Mutating a nanobody against a RidA family protein

The target is a RidA family protein from Pseudomonadota: MSAKPPLSPARVVGNLVFTSGQLARGADGAIVAGGIEAQAKQVMANLAEVLADNGCTPADVVKVTAWLTDASYGAAFNAAYREVFGEPYPARSTVVSGLLAPDALIEVEAIALKP

The starting nanobody, numbered sequentially rather than by an antibody scheme, is: QVQLQESGGGLVQAGGSLRLSCTASGRLSYFQVVGWFRQAPGKDREFVAAIRVRSGSTDNAGSVKGRFTISRDNAKNTVYLQMNSLKPEDTAVYYCAASYGKTAGDSSYYQYWGQGTQVTVSS

In silico complex, binder last:
Amino acid sequence: MSAKPPLSPARVVGNLVFTSGQLARGADGAIVAGGIEAQAKQVMANLAEVLADNGCTPADVVKVTAWLTDASYGAAFNAAYREVFGEPYPARSTVVSGLLAPDALIEVEAIALKP
Amino acid sequence: QVQLQESGGGLVQAGGSLRLSCTASGRLSYFQVVGWFRQAPGKDREFVAAIRVRSGSTDNAGSVKGRFTISRDNAKNTVYLQMNSLKPEDTAVYYCAASYGKTAGDSSYYQYWGQGTQVTVSS
Repeated sequence: MSAKPPLSPARVVGNLVFTSGQLARGADGAIVAGGIEAQAKQVMANLAEVLADNGCTPADVVKVTAWLTDASYGAAFNAAYREVFGEPYPARSTVVSGLLAPDALIEVEAIALKP
Repeated sequence: QVQLQESGGGLVQAGGSLRLSCTASGRLSYFQVVGWFRQAPGKDREFVAAIRVRSGSTDNAGSVKGRFTISRDNAKNTVYLQMNSLKPEDTAVYYCAASYGKTAGDSSYYQYWGQGTQVTVSS
């Protein structure tokens, strides 16, 4: 195995949880097939799992930042996003950017406030 | 990664009952929806029942309404499917699934699945 990247899945400072950016990695560690629709669903599940590992649910999230590799992916991202988040929605920034991981179309991170 | 495990499957005569159980390596309370799906040989996986973790409200497929009841025991971190009045048509592999999203009846919104448990109903 290559060396792990120098990052934590999340860091906790006081009652705030800061997640690393989540990619659409499935159980085998690879980016899931199926394009942006599948990747967005997987990214949101991975984010929710990191939050749960730190005692939070999506309802505890106050800020989301998302990077998409193409502007046309916004609708698929919003669909997966609405499955996980509800009112009041987190504050959000969404931008177009290249991503470092091959095949990745989306990366999402969150800041949550522990209940 | 959260792992789901089903149990309680087996062979039963038509008209009989079985109770399936689903447990998780992590807390089920962090999901929004836990559901049961089934797949008979040569058929597509189909929705059976789901429970909304926070409210306890449930949804059932029409084909099992009145016969199957989904429930949850928070203290045991377990979801149950009580199956009564079983018919040969209920023969399938039954899968527990969990979602951090709100959609109950569409398998494409569930990212966490158990390995399945066989239910066989003899005539």

Every structure here is predicted, and every binding outcome is inferred from those structures without measurement.

The binder rests on two target helices and an adjoining loop. In CDR3, Tyr100, Gln111 and Tyr112 cover target Ala45, Ala48 and Glu49, while Lys102, Thr103 and Tyr109 gather around target Glu83. In CDR1, Tyr30 lies against target Ala52 and the loop from Gly55 to Thr57. This design is the first baseline, and mutations carry forward only when a variant improves on the baseline.

Does the variant with Arg54→Lys, Ser108→Asn and Tyr112→Trp lose affinity for the target? Yes, predicted affinity falls. Trp112 still leans on target Glu49 but lacks the tyrosine's hydrogen bonds to that residue and the Ala45 backbone. Asn108 only grazes target Lys41, which serine hydrogen-bonds. These missing polar contacts may explain the decline.

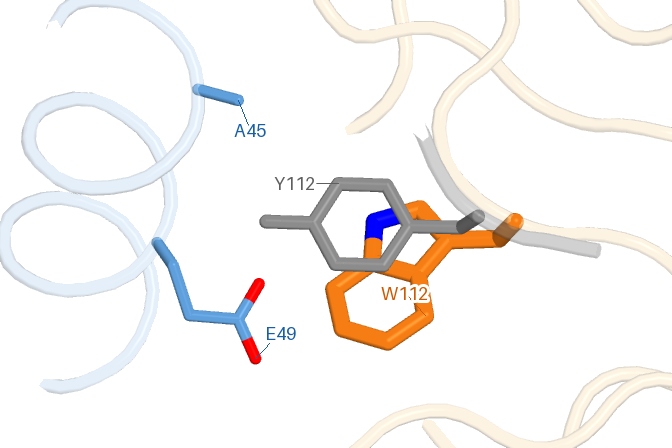
Tyr112→Trp beside target Ala45 and Glu49, with the old side chain gray, the new one orange and target residues blue. Here and below, any dashes link polar atoms that lie close in one sampled model; some don't hold up in repeat predictions, and the text doesn't count them.

How do Gln32→Asn and Gly101→His rate as modifications? Very harmful, by prediction. The variant cannot be placed reliably. The shorter asparagine may miss Gln32's hydrogen bonds to the backbone of target Glu83 and Val84, or histidine may fit poorly where glycine just brushes those residues.

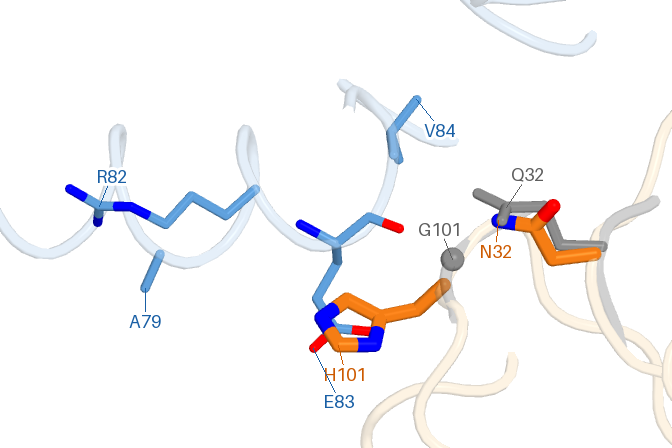
Gly101→His and Gln32→Asn, laid onto the baseline pose near target Glu83 and Val84.

Are Tyr30→His and Gln111→Asp harmful or helpful to the complex? Predicted to be very harmful. No dependable pose emerges. Histidine may cover the target's loop less well than tyrosine, and aspartate would put a negative charge by target Ala45, a helical turn from Glu49.

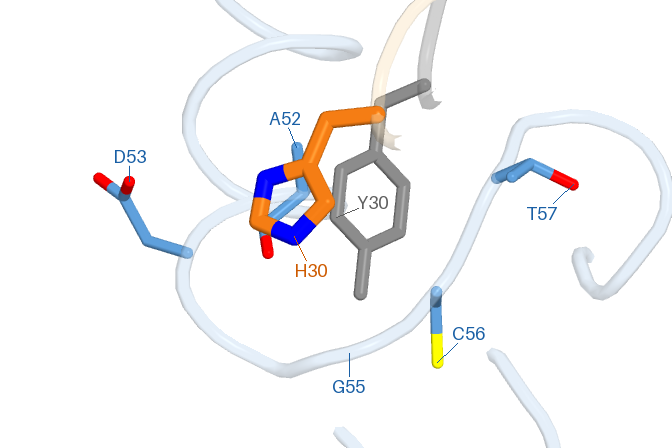
Tyr30→His near target Ala52, Gly55, Cys56 and Thr57.

Do Gly101→Leu and Tyr109→Arg cost affinity? Yes, a large loss is predicted. The binder's placement becomes uncertain. Tyr109 normally lies against target Lys41 and Glu83, where arginine might be repelled by the lysine, but leucine's share of the loss is unknown.

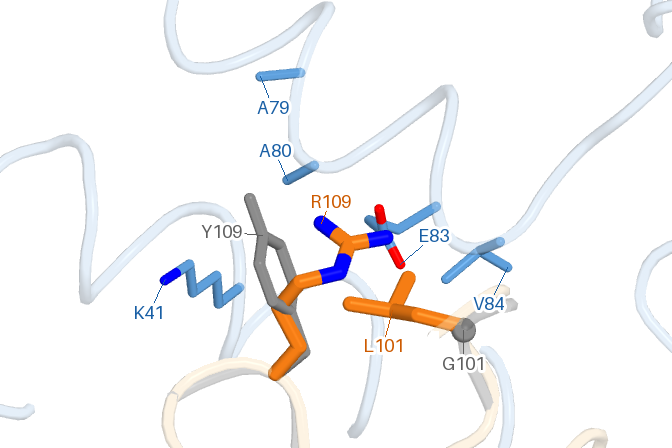
Tyr109→Arg and Gly101→Leu, laid onto the baseline pose near target Lys41, Glu83 and Val84.

How does pairing Tyr100→Leu with Tyr112→Leu rate? Most likely very harmful. The prediction finds no convincing complex. Both tyrosines lie along the target helix bearing Ala45 and Glu49, and leucines probably cannot replace their flat rings and Tyr112's hydrogen bonds all at once.

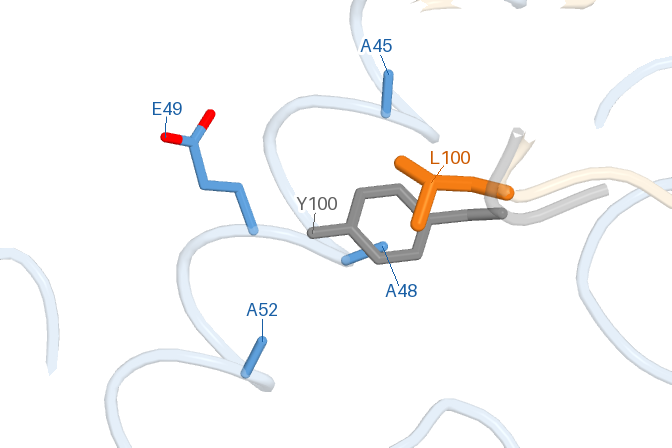
Tyr100→Leu near target Ala45, Ala48 and Glu49.

Do Tyr30→Pro, Tyr100→Glu and Lys102→Gly hurt or help? They hurt predicted binding badly. With no trustworthy pose, the reasons are conjecture: aromatic packing is removed, an acid lands near target Glu49, and glycine may loosen the backbone that bonds to target Glu83.

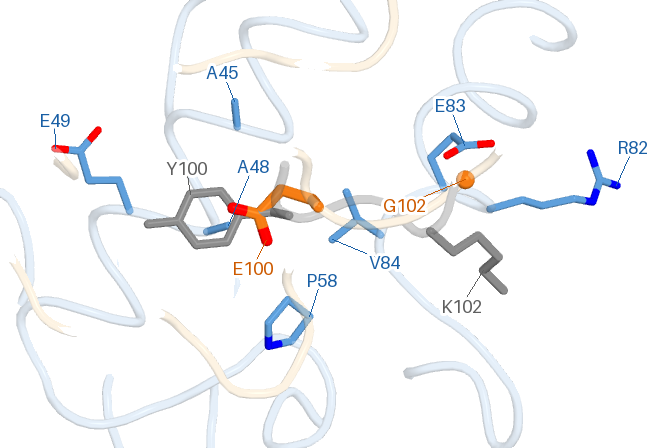
Tyr100→Glu and Lys102→Gly, laid onto the baseline pose near target Ala48, Glu49 and Glu83.

Does the variant with Val33→Ala and Gly101→Phe lose affinity? No, it gains predicted affinity and becomes the baseline. Where glycine hardly reaches the target, Phe101 nestles between the helices against Lys41, Met44, Ala45, Glu83 and Val84. Binder Lys102 gains a hydrogen bond to the target's Phe85 backbone, though Tyr100 and Tyr112 let go of target Ala45. Burying a nonpolar ring is the likeliest benefit, since binder position 33 makes no lasting contact, but neither mutation is tested alone.

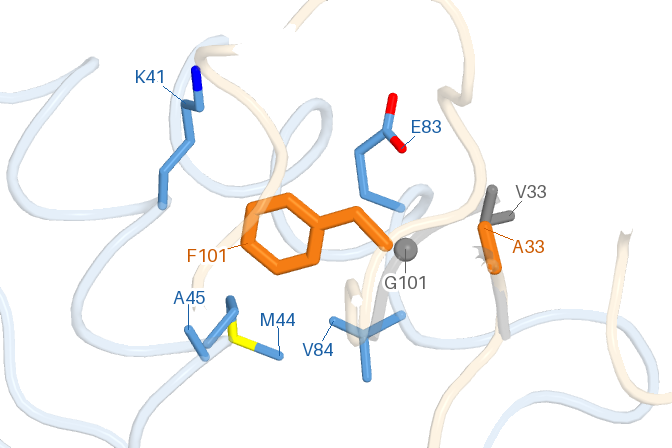
Gly101→Phe and Val33→Ala, with target Lys41, Met44, Ala45, Glu83 and Val84.

How do Tyr30→Val, Gln32→Tyr and Lys102→Asn rate? Very harmful, the prediction says. Val30 only skims the patch that tyrosine covers, and Tyr32 trades a hydrogen bond to target Glu83 for packing against Pro58 and Ala59. Asn102 lacks lysine's bonds to the backbone of target Arg82 and Phe85. Binder Phe101 also loses some packing, which suggests a shifted fit.

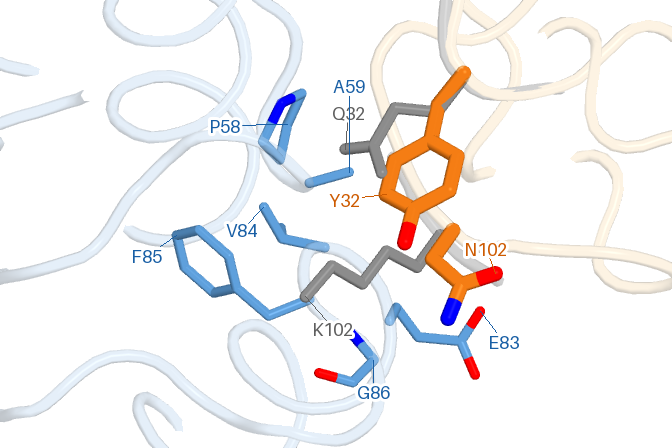
Lys102→Asn and Gln32→Tyr near target Pro58, Ala59, Glu83 and Phe85, with the old binder laid onto the new pose.

Are Tyr100→Leu, Phe101→Tyr and Tyr112→Phe harmful or helpful? Very harmful to modelled binding. The complex is too uncertain to read. A hydroxyl may be unwelcome in Phe101's largely nonpolar niche, but Tyr100's ring and Tyr112's hydroxyl disappear too.

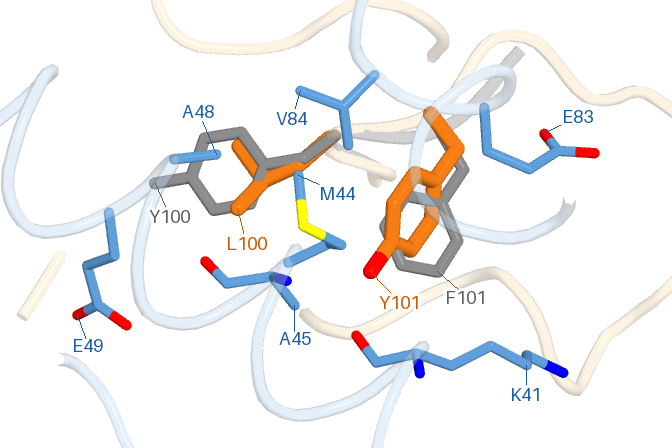
Phe101→Tyr and Tyr100→Leu, laid onto the baseline pose near target Met44, Ala48, Glu49 and Val84.

Is affinity lost with Ser55→Gly, Ala104→Val and Gly105→Arg? No, predicted affinity rises, and all three join the baseline. None of these binder positions touches the target consistently, before or after, so contacts do not explain the gain. An effect on loop shape is possible.

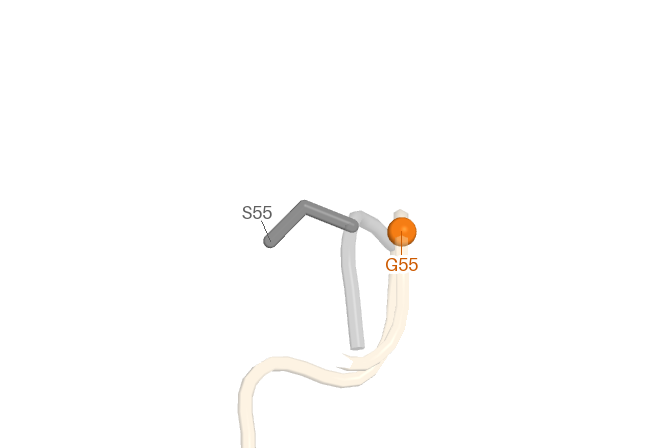
Ser55→Gly, with no target residue close enough to draw.

How should Phe101→His, Lys102→Phe and Thr103→Arg be rated? Most likely very harmful. His101 loses touch with target Lys41 and Met44, and Phe102 swaps lysine's side-chain hydrogen bonds for packing along target Glu83 to Gly86. Arg103 forms a salt bridge with target Glu83, apparently too little to compensate.

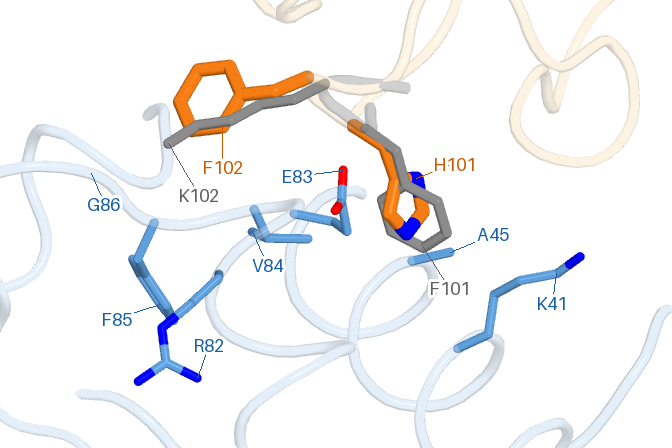
Phe101→His and Lys102→Phe near target Ala45, Glu83, Val84 and Phe85.

Do Tyr100→Met, Gln111→Tyr and Tyr112→Phe harm or help the complex? They are predicted to harm it greatly. Tyr111 adds contact with target Gln42, but target Glu49 loses both Tyr100's packing and Tyr112's hydrogen bond. A looser hold on that helix is a plausible cause.

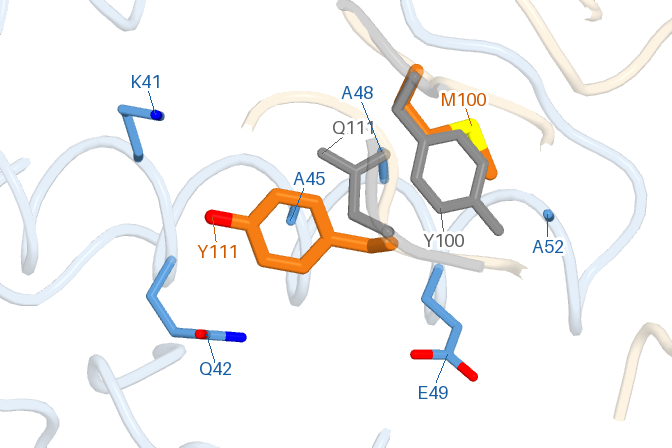
Tyr100→Met and Gln111→Tyr near target Gln42, Ala45, Ala48 and Glu49.

Does affinity drop with Phe101→Glu, Gln111→Ile and Tyr112→Arg? Yes, computed affinity drops steeply. Ile111 keeps the contact with target Ala45, and Arg112 makes a salt bridge to target Glu49. Of phenylalanine's target partners, however, Glu101 retains only Glu83. Replacing nonpolar packing with neighbouring like charges probably does the damage.

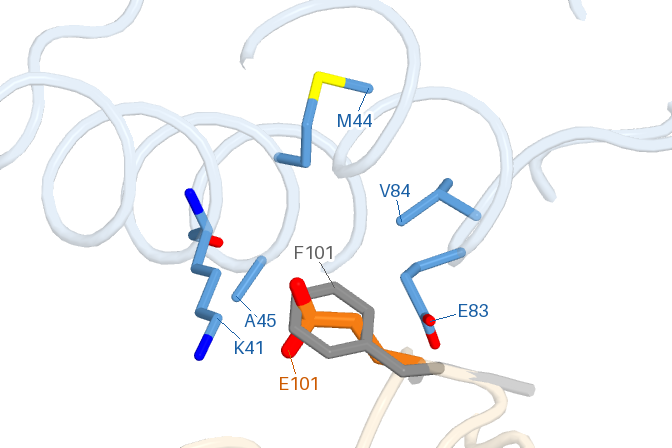
Phe101→Glu near target Lys41, Met44, Glu83 and Val84.

How do Tyr100→Trp, Phe101→Leu and Ser108→Val rate? Very harmful, as modelled. Trp100 spreads further along the target helix, but Leu101 misses target Met44 and Val84, and Val108 cannot keep serine's hydrogen bond to target Lys41. Broader surface coverage seems a poor exchange for these contacts.

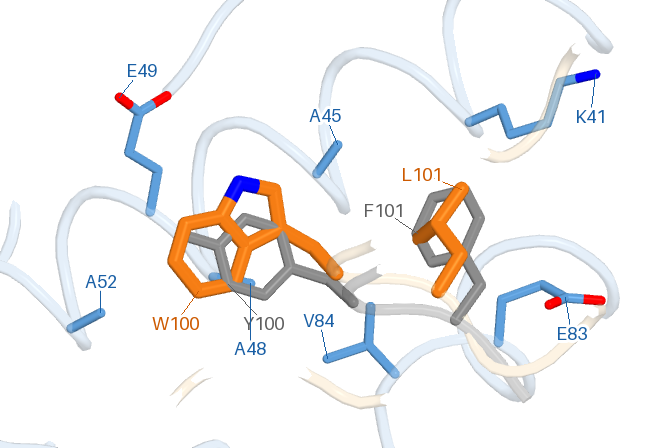
Tyr100→Trp and Phe101→Leu near target Lys41, Ala45, Glu49 and Glu83.

Are Tyr30→Phe, Lys102→Glu and Thr103→Val harmful or helpful? Expected to be very harmful. Phe30 keeps tyrosine's contacts, which points toward the other mutations. Glu102 loses the bonds to the target's Arg82 and Phe85 backbone and brings negative charge beside Glu83, while Val103 lacks the hydroxyl that bonds to that same glutamate.

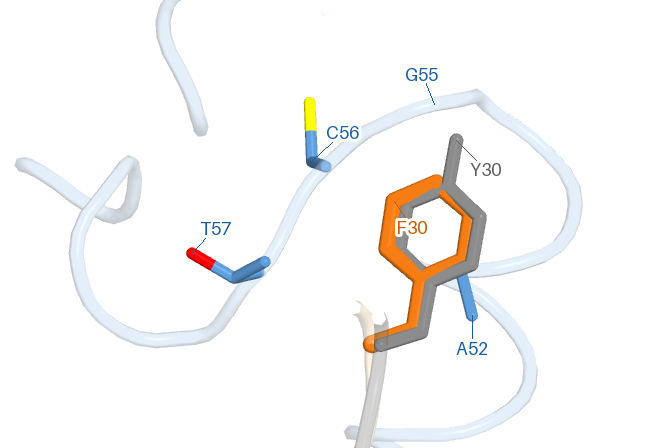
Tyr30→Phe near target Ala52, Gly55, Cys56 and Thr57.

Does the variant with Gln32→Asn and Tyr112→Leu lose affinity? No, predicted affinity is roughly preserved, and the baseline stays as it is. Both positions disengage, giving up hydrogen bonds to target Glu83 and Glu49, and binder Ser108 releases target Lys41. These bonds appear dispensable here. Each mutation also appears in an earlier variant that fares badly, perhaps because of its companion mutation or because that baseline lacks Phe101.

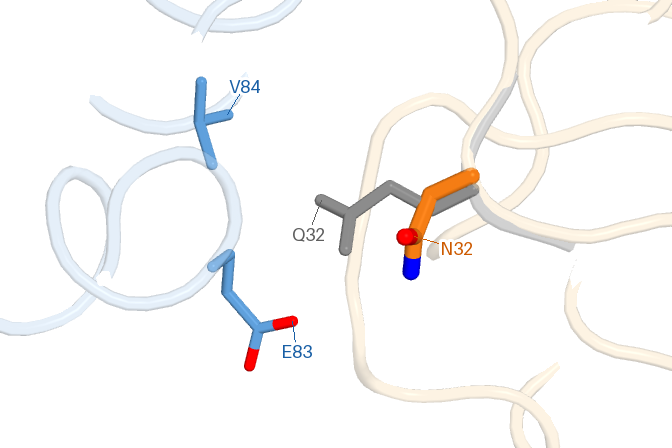
Gln32→Asn near target Glu83 and Val84.

How do Tyr30→Leu and Gln32→Leu rate? Harmful, most likely. Leu30 holds target Ala52 and Gly55 but loses Cys56 and Thr57, and Leu32 replaces a hydrogen bond to the target backbone with a glancing touch. Since that bond seems expendable, reduced loop coverage is the likelier cause.

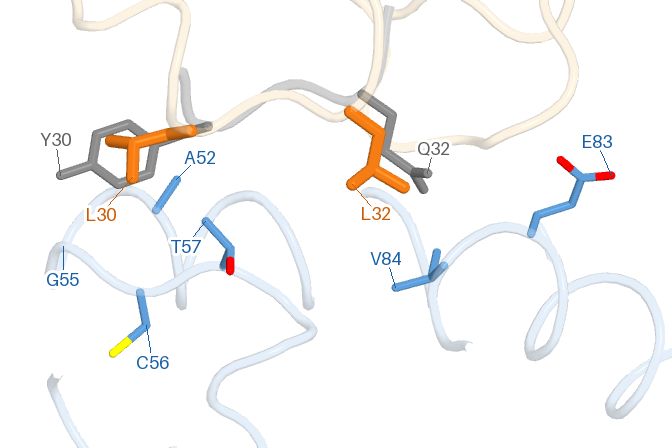
Tyr30→Leu and Gln32→Leu near target Ala52, Gly55, Glu83 and Val84.

Do Tyr30→Trp and Tyr109→Ile hurt or help? They severely hurt predicted binding. Despite its size, Trp30 keeps only target Ala52. Ile109 loses tyrosine's packing against target Lys41 and Glu83, and binder Ser108's hydrogen bond goes too. Shape seems to matter more than hydrophobic bulk.

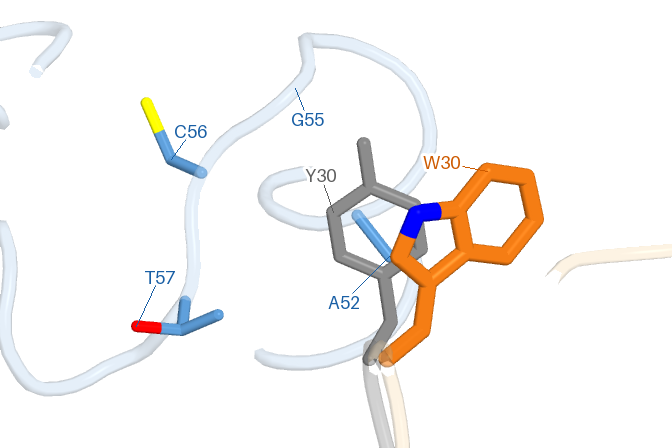
Tyr30→Trp near target Ala52, Gly55, Cys56 and Thr57.

Do Tyr100→Ala, Phe101→Arg and Thr103→Ser cost affinity? Yes, the predicted loss is large. No reliable arrangement is found. Alanine presumably leaves target Ala48 and Glu49 uncovered, while arginine would push a charge toward nonpolar Met44 and Val84.

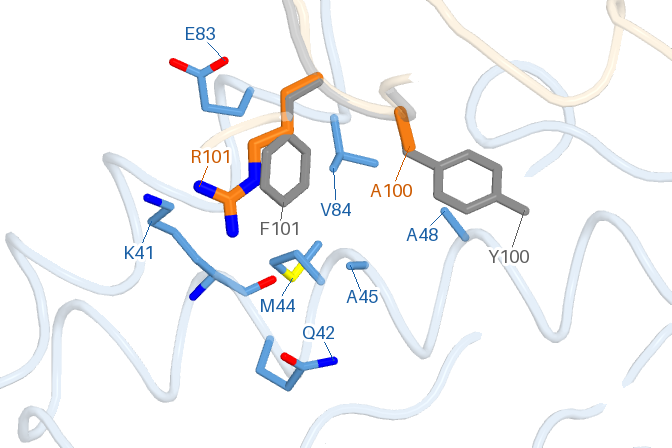
Phe101→Arg and Tyr100→Ala, laid onto the baseline pose near target Met44, Ala48 and Val84.

The best design carries Val33→Ala, Ser55→Gly, Gly101→Phe, Ala104→Val and Gly105→Arg. Its interface is confidently modelled, and it is predicted to bind far better than the start. Its sequence is: QVQLQESGGGLVQAGGSLRLSCTASGRLSYFQAVGWFRQAPGKDREFVAAIRVRGGSTDNAGSVKGRFTISRDNAKNTVYLQMNSLKPEDTAVYYCAASYFKTVRDSSYYQYWGQGTQVTVSS

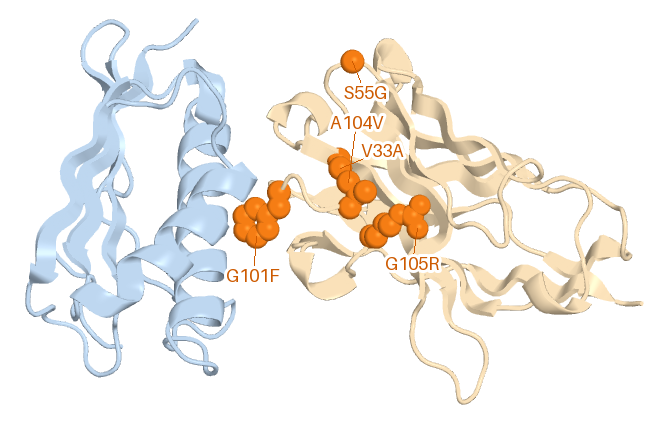
The final complex, with the target pale blue, the binder pale orange and the mutated side chains as orange spheres.

What does this target want from a binder? The predictions favor phenylalanine at binder position 101, reaching between the helices to target Met44 and Val84. Around it they favor flat aromatic rings: Tyr30 across the target's Gly55 to Thr57 loop, Tyr100 on its Ala48 and Glu49, and Tyr109 against its Lys41 and Glu83. The target's Glu83 and nearby backbone suit hydrogen-bond donors, supplied by Lys102 and Thr103. Binder positions 32 and 112 look more forgiving in the improved design.

Because the mutations come in groups, each preference is an inference. With that caution, the predictions argue against polar, charged or smaller replacements for Phe101, acids near the target's glutamates, and giving up well-fitted rings for extra bulk or a salt bridge elsewhere.